Side-chain choices in a minibinder against an antitoxin

A lone tryptophan sits near the C-terminus of the target, an antitoxin. It marks the hydrophobic end of a site that runs back through a loop and along a helix rich in alanines and acidic residues. All structures and effects described here come from computation, and none from experiment.

Target sequence: MSDAVALSISDARTHLAAIIDRARSDHQPVYVARRGRRVAAVIDADDLDRLLELAEDMADIRAAEQARAEMQSTGETPIPWDEVKADLGLA

Starting binder, 87 residues: PSEEERIELIAEKAGEKVEELLKELGIEDPEEVRKKVEKLTKFYLLGGVELTSRSFKKFLHNRLEPFIKDLDEETAKKIAKTIVAEI

This is the structural model for those sequences.
């Protein structure tokens, strides 16, 4: 991952519009640092939305994996979907 | 079609049927829930194997609860049956 720019709070405040434009055009977050520690970032809103969607998808995938693991740990035997349908009263 | 393509078609149809159910029930934002159902169905089926109806219903209830206000077990069961009917 290439280096992201880290700016002081003062620089970020002074140049906010340009920082936003750069984050959007470069698709690279611009970090704000305080006393040498990153405390915030400016990121393109669509990029952030995409990252949040990917995180939610990963949580769903992990939940599905956990549900299967819990079924196996209780000694339940997986059954074919045709049998699941029958159990639910579907043909 | 490949197994993944078949699963995607199943998930899309399941989402469509759940959206119809939610509109009949008056649930807020049925389109948002449809999109979530499509993803959940796809992710579960791609992860593999058959399971009990109880495990699938529990998975759906837990993952859909943030998207459906006051999701009760009876509504969650209807959603699960609707999805499974398309599998």
């Amino acid at each position: 991952m290439s280096d992201a720019v880290a700016l002081s709070i003062s620089d970020a405040r002074t140049h906010l519009a340009a920082i936003i434009d750069r984050a959007r055009s470069d698709h690279q977050p611009v970090y704000v640092a305080r006393r040498g520690r990153r405390v915030a970032a400016v990121i393109d809103a669509d990029d952030l939305d995409r990252l949040l969607e990917l995180a939610e998808d990963m949580a769903d995938i992990r939940a599905a994996e956990q549900a299967r693991a819990e079924m196996q740990s209780t000694g339940e035997t997986p059954i074919p979907w045709d049998e699941v349908k029958a159990d639910l009263g579907l043909a | 079609p490949s197994e993944e393509e078949r699963i995607e078609l199943i998930a899309e149809k399941a989402g469509e049927k759940v959206e119809e159910l939610l509109k009949e029930l008056g649930i807020e934002d049925p389109e948002e829930v449809r999109k979530k159902v499509e993803k959940l169905t796809k992710f579960y089926l791609l992860g593999g194997v058959e399971l009990t109806s109880r495990s699938f219903k529990k998975f759906l209830h837990n993952r859909l609860e943030p998207f459906i206000k006051d999701l009760d077990e009876e509504t969650a069961k209807k959603i699960a049956k609707t999805i499974v009917a398309e599998i």

In the starting design, binder L45, L51, F56, V84 and I87 gather around that tryptophan, target W81. Binder K36, K39 and R63 form salt bridges with the target's acidic patch of E53, E56, D57 and D60. Each trial is compared with the running best, which at first is the starting design.

Trial 1. The double mutation E50D/K57R is predicted to bind far more weakly. Binder E50 lies in a loop against target P78, while K57, in helix 3, has no steady partner. Both mutations preserve charge, yet the variant cannot be placed reliably on the target. The contacts do not explain the loss, and neither mutation can be singled out.

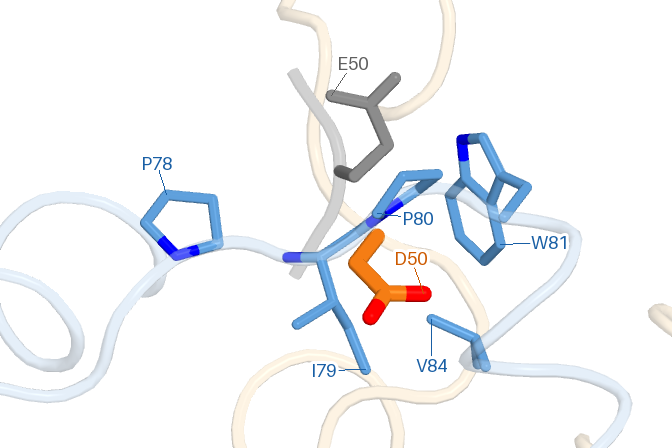
E50D laid onto the earlier pose near target P78, I79 and P80, with the old side chain gray, the new one orange and target residues blue. Here and below, any dashes link polar atoms that lie close in one sampled model; the text counts only contacts that most of the models share.

Trial 2. With E50N, predicted affinity is about the same. The asparagine still rests on target P78 and also reaches M71. Elsewhere, binder Y44 gains contact with target R68, while binder R54 loses its salt bridge to target E76. These changes may cancel, and the running best keeps E50.

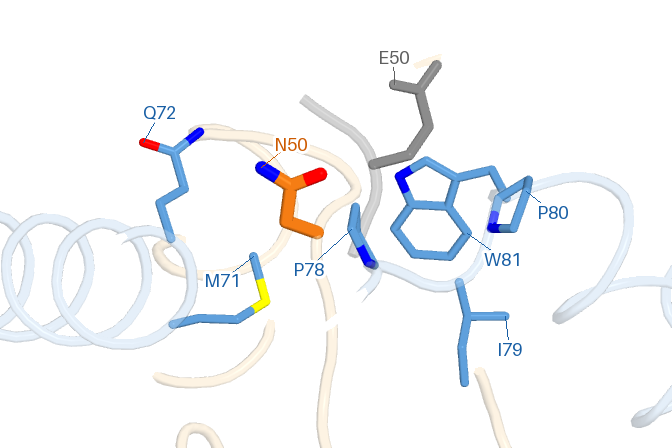
E50N beside target M71, P78 and I79.

Trial 3. E50Q/F56D lowers predicted affinity sharply. Binder F56, in helix 3, normally lies against target W81, and the variant has no dependable pose. Since position 50 accepts the similar amide asparagine, the likelier cause is a carboxylate replacing the ring beside the tryptophan, though the pair does not isolate it.

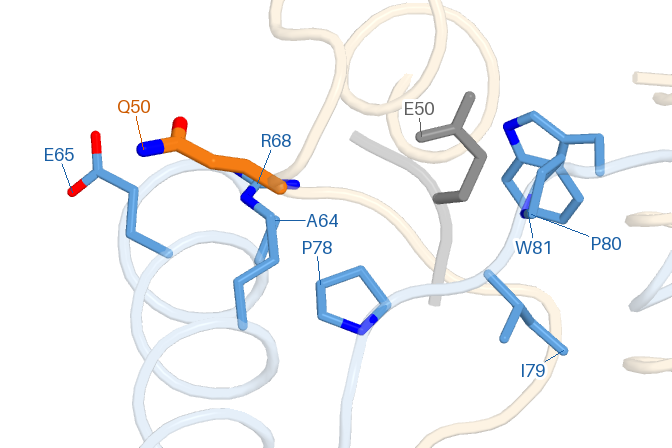
E50Q laid onto the earlier pose near target R68, P78 and I79.

Trial 4. L40Y is predicted to bind much more weakly. The leucine, in binder helix 2, sits against target D60; with tyrosine, no convincing complex emerges. The larger, rigid ring probably lacks room between the two helices.

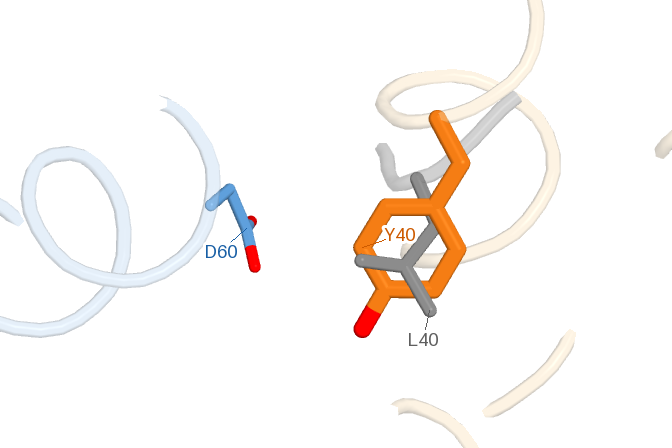
L40Y opposite target D60.

Trial 5. For G47E, predicted affinity is far lower. Binder G47 ends helix 2 and hydrogen-bonds through its backbone to target R68. Glutamate might seem a natural partner for arginine, but the variant's placement becomes uncertain. This turn may need glycine's small size or backbone freedom.

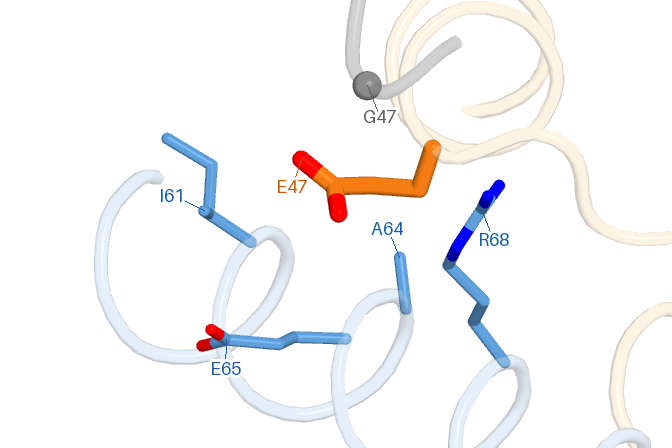
G47E near target A64, E65 and R68.

Trial 6. L51G is predicted to bind more tightly. This binder loop position gives up its packing against target M71 and W81 but keeps its backbone-to-backbone hydrogen bond with I79. Binder Y44 now settles against target R68 and W81, and the backbone of binder G48 bonds to R68. Removing the side chain apparently lets its neighbors fit better. L51G is carried forward.

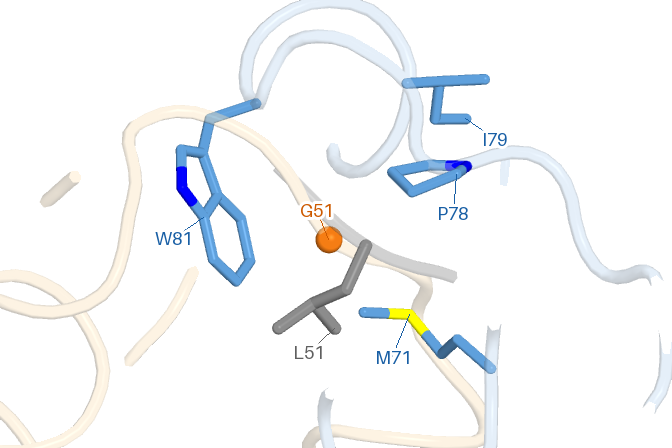
L51G among target M71, P78, I79 and W81.

Trial 7. G48K gives lower predicted affinity. The binder loop loses the backbone hydrogen bonds from both G48 and E50 to target R68, and the lysine finds no lasting partner. Binder S55 also loses its hold on target A67 and M71, although binder T52 gains a hydrogen bond to target E76. Bulk or positive charge near the arginine may displace the loop.

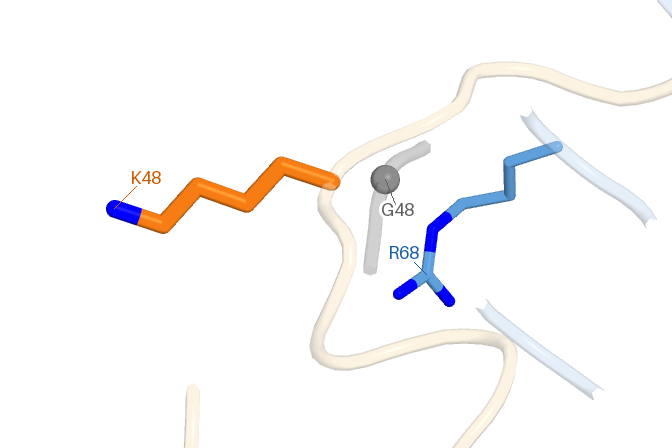
G48K beside target R68.

Trial 8. E50K/S53R is predicted to bind far more weakly. In the running best, binder E50 contacts target R68, P78 and I79, while binder S53, in helix 3, touches target L88. The variant has no reliable pose, so blame cannot be divided. Adding positive charge is evidently no sure benefit, even against an acidic target.

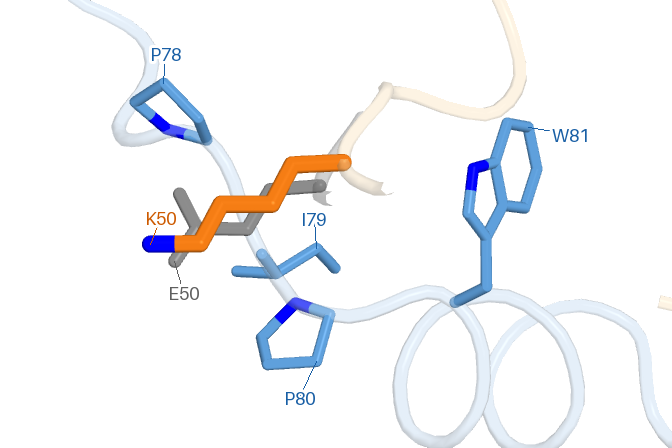
E50K near target P78, I79, P80 and W81.

Trial 9. With F59N, predicted affinity falls steeply. The phenylalanine, in binder helix 3, covers target A63 and A64, whose methyl groups offer a shallow, nonpolar surface. Small, polar asparagine probably cannot replace that cover, and the complex is no longer modelled with confidence.

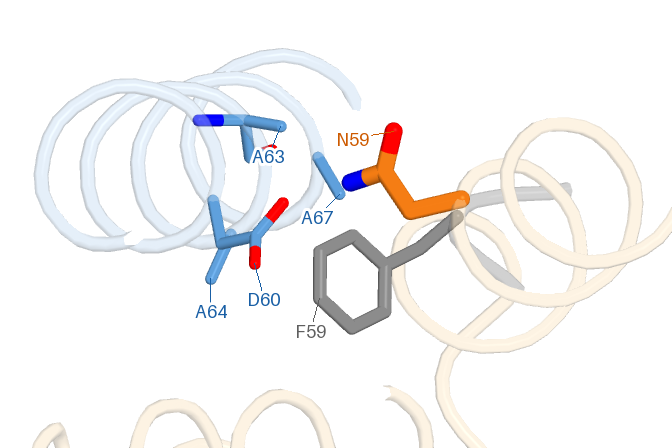
F59N laid onto the earlier pose, facing target A63, A64 and A67.

Trial 10. S55N raises predicted affinity. Like serine, asparagine at this position in binder helix 3 hydrogen-bonds to the backbone of target A67 and touches M71, but it also packs against A67. Binder T52 gains a hydrogen bond to target E76, while binder R63 loses contact with target A59. The longer side chain seems to fill space without sacrificing the polar bond. N55 joins G51 in the running best.

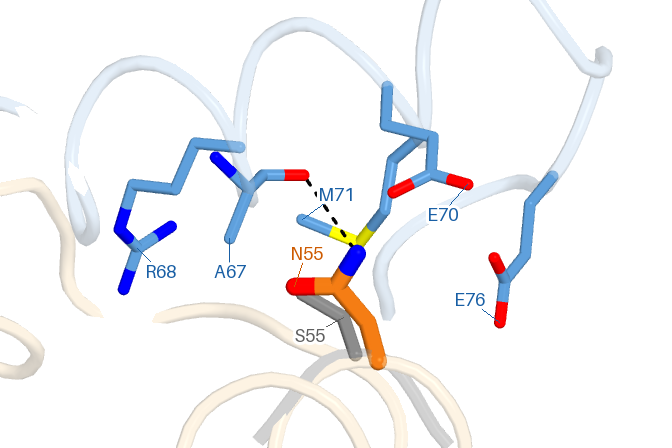
S55N beside target A67, M71 and E76.

Trial 11. The K39Y variant is predicted to bind much more weakly. From binder helix 2, the lysine forms salt bridges with both target E53 and D57. Neutral tyrosine can make neither, which plausibly explains why no well-defined complex remains.

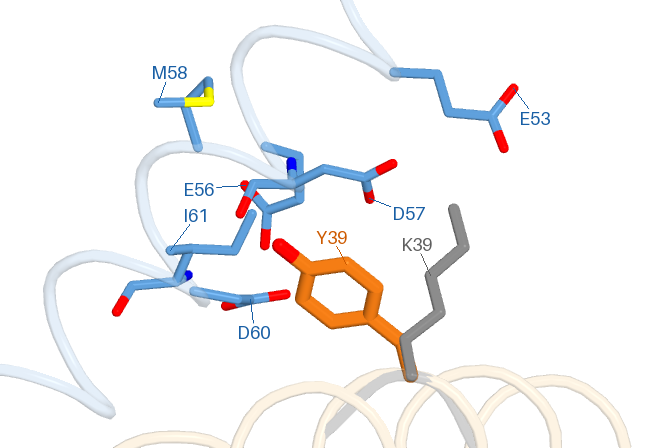
K39Y laid onto the earlier pose near target E53, E56 and D57.

Trial 12. F43Q/S53R has far lower predicted affinity. Binder F43, in helix 2, spans target D57, D60 and I61, whereas glutamine reaches only I61. At binder position 53, arginine leaves target L88 and merely grazes D87. Binder R63 regains target A59, but both mutated positions lose packing, and either could be responsible.

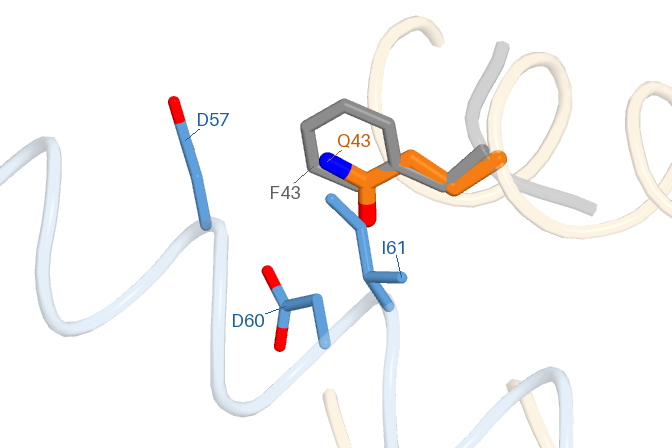
F43Q facing target D57, D60 and I61.

Trial 13. S53F/F67Y is predicted to bind more tightly. Both positions lie in binder helix 3. Phenylalanine offers target L88 a larger nonpolar surface than serine does, and the tyrosine turns a glancing contact with target E56 into a hydrogen bond. Binder K81 loses contact with target L90. Either mutation may supply the gain, and both enter the running best.

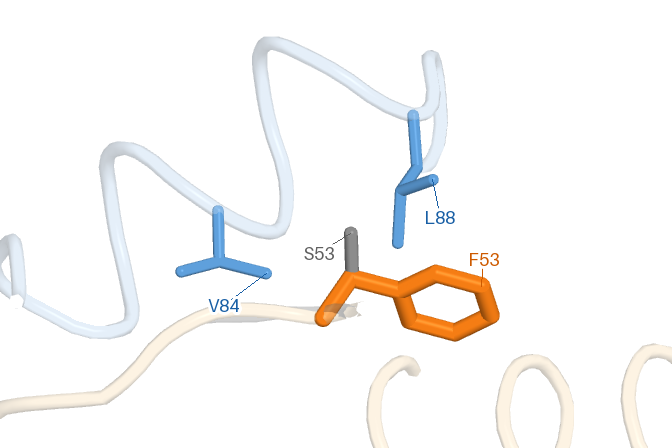
S53F beside target V84 and L88.

Trial 14. K36I reduces predicted affinity greatly. This lysine in binder helix 2 pairs with target E56 and D60, and without it the binder has no trustworthy placement. As at position 39, the acidic patch appears to call for a positive charge.

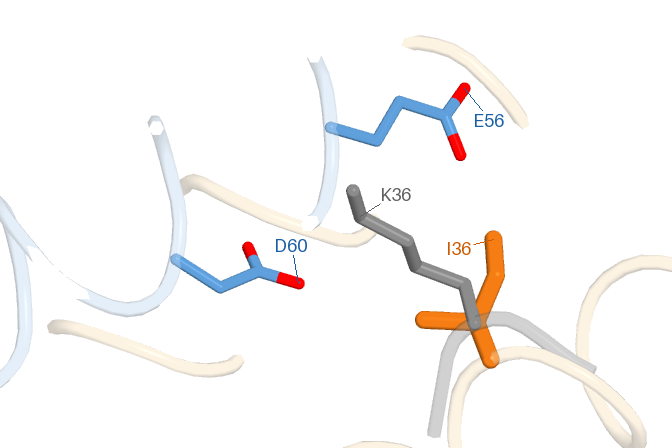
K36I opposite target E56 and D60.

Trial 15. Y67W leaves predicted affinity essentially unchanged. Tryptophan in binder helix 3 only brushes target E56, and the hydrogen bond disappears. That bond may therefore matter little, which hints that S53F contributes more to trial 13. The running best retains Y67.

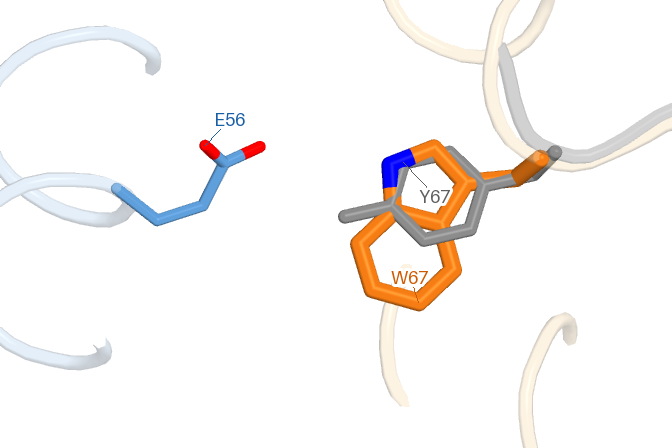
Y67W near target E56.

Trial 16. V49S/F56L is predicted to bind far more weakly. Binder loop residue V49 only skims target I79, P80 and W81, while binder F56 packs against W81; neither replacement makes a steady contact. The pose shifts, and hydrogen bonds are lost from binder G48 and E50 to target R68 and from binder T52 to target E76. Loss of the aromatic ring is a plausible cause, though this trial alone cannot show it.

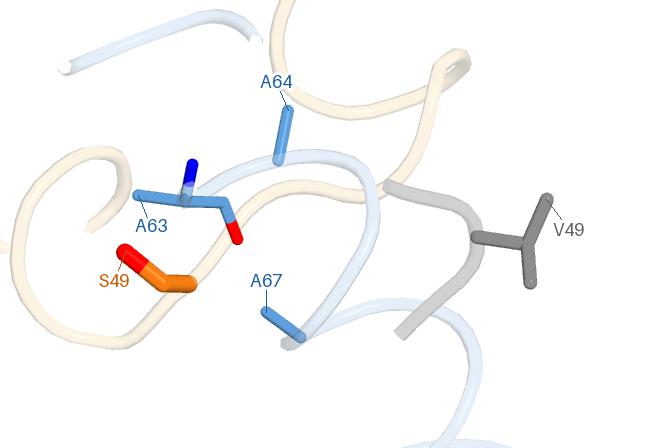
V49S with the old binder laid onto the new pose, showing target A63, A64 and A67.

Trial 17. For F43Y/V49S, predicted affinity is about level with the running best, which stays as it is. Binder Y43 keeps a ring against target D60 and I61, although it and binder K39 no longer pack on D57. Binder S49 lightly touches target P80 and W81. Tolerance of V49S here points to F56L as the main problem in trial 16.

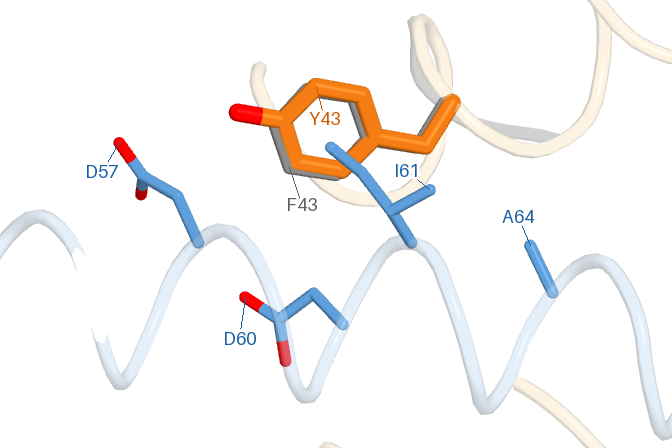
F43Y facing target D57, D60, I61 and A64.

Trial 18. G51I/T52I is predicted to bind more weakly. In the binder loop, I51 keeps the backbone bond to target I79 and adds packing on target W81 and V84. Binder I52 gains target T77 and P78 but loses the hydrogen bond to E76. Despite the extra packing, that lost bond or renewed bulk at position 51 may worsen the loop's fit; the two are not separated.

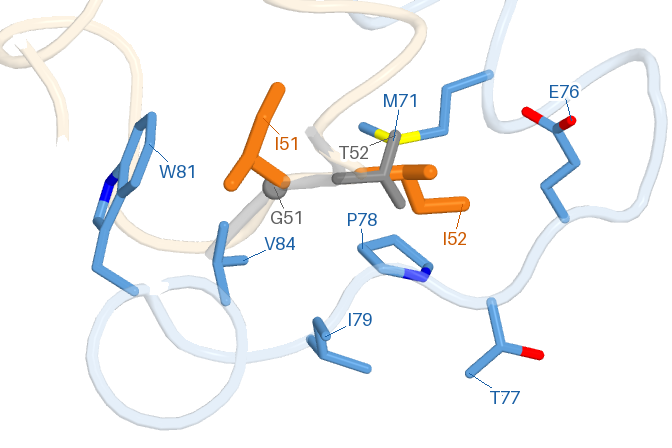
G51I/T52I among target M71, E76, I79 and W81.

Trial 19. With V84Q, predicted affinity is much lower. Binder V84, in helix 4, nestles among target K85, L88 and L90. Glutamine keeps L88 and reaches W81 but loses the other two, and binder A85 also parts from target L90. A compact hydrophobic side chain seems better suited here than a longer, polar one.

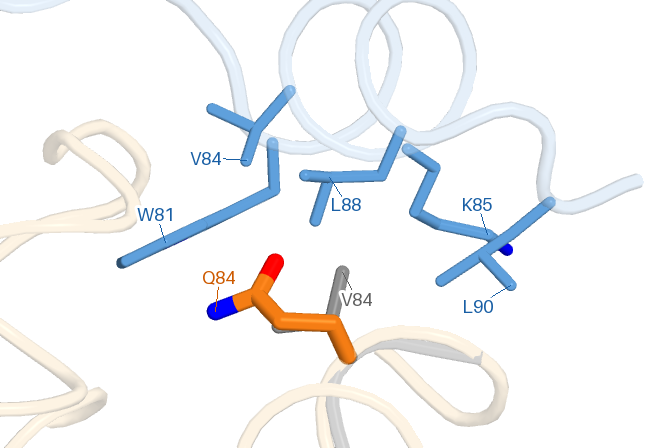
Binder V84Q near target W81, K85, L88 and L90.

The best design overall is that of trial 13. It carries L51G/S53F/S55N/F67Y and is predicted to bind far more tightly than the starting design, with a confidently modelled interface.

Final binder: PSEEERIELIAEKAGEKVEELLKELGIEDPEEVRKKVEKLTKFYLLGGVEGTFRNFKKFLHNRLEPYIKDLDEETAKKIAKTIVAEI

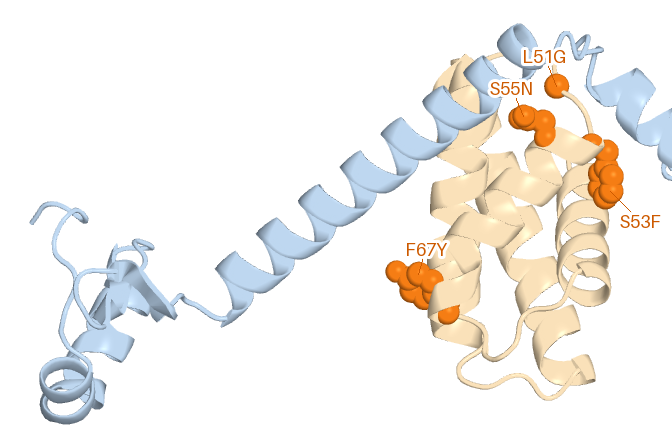
The whole final complex, with the target pale blue, the binder pale orange and side chains that differ from the start as orange spheres.

Along the target's acidic helix, the predictions favor lysines at binder positions 36 and 39, leucine over tyrosine at 40, and aromatic rings at 43 and 59. Position 67 accepts tyrosine or tryptophan. At the hydrophobic end, they favor binder F56 against target W81, F53 against L88, and a compact valine at binder position 84 beside target L88 and L90. The evidence for positions 43, 53 and 56 comes only from paired mutations.

Between these regions, the predictions favor a close-fitting binder loop whose backbone bonds to target R68 and I79, with glycines at 47, 48 and 51. Beside them, binder T52 bonds to target E76, and N55 to the backbone of target A67. The changes they disfavor are adding bulk at those glycines, removing the charges that face the acidic patch, and putting polar side chains in place of the hydrophobic anchors.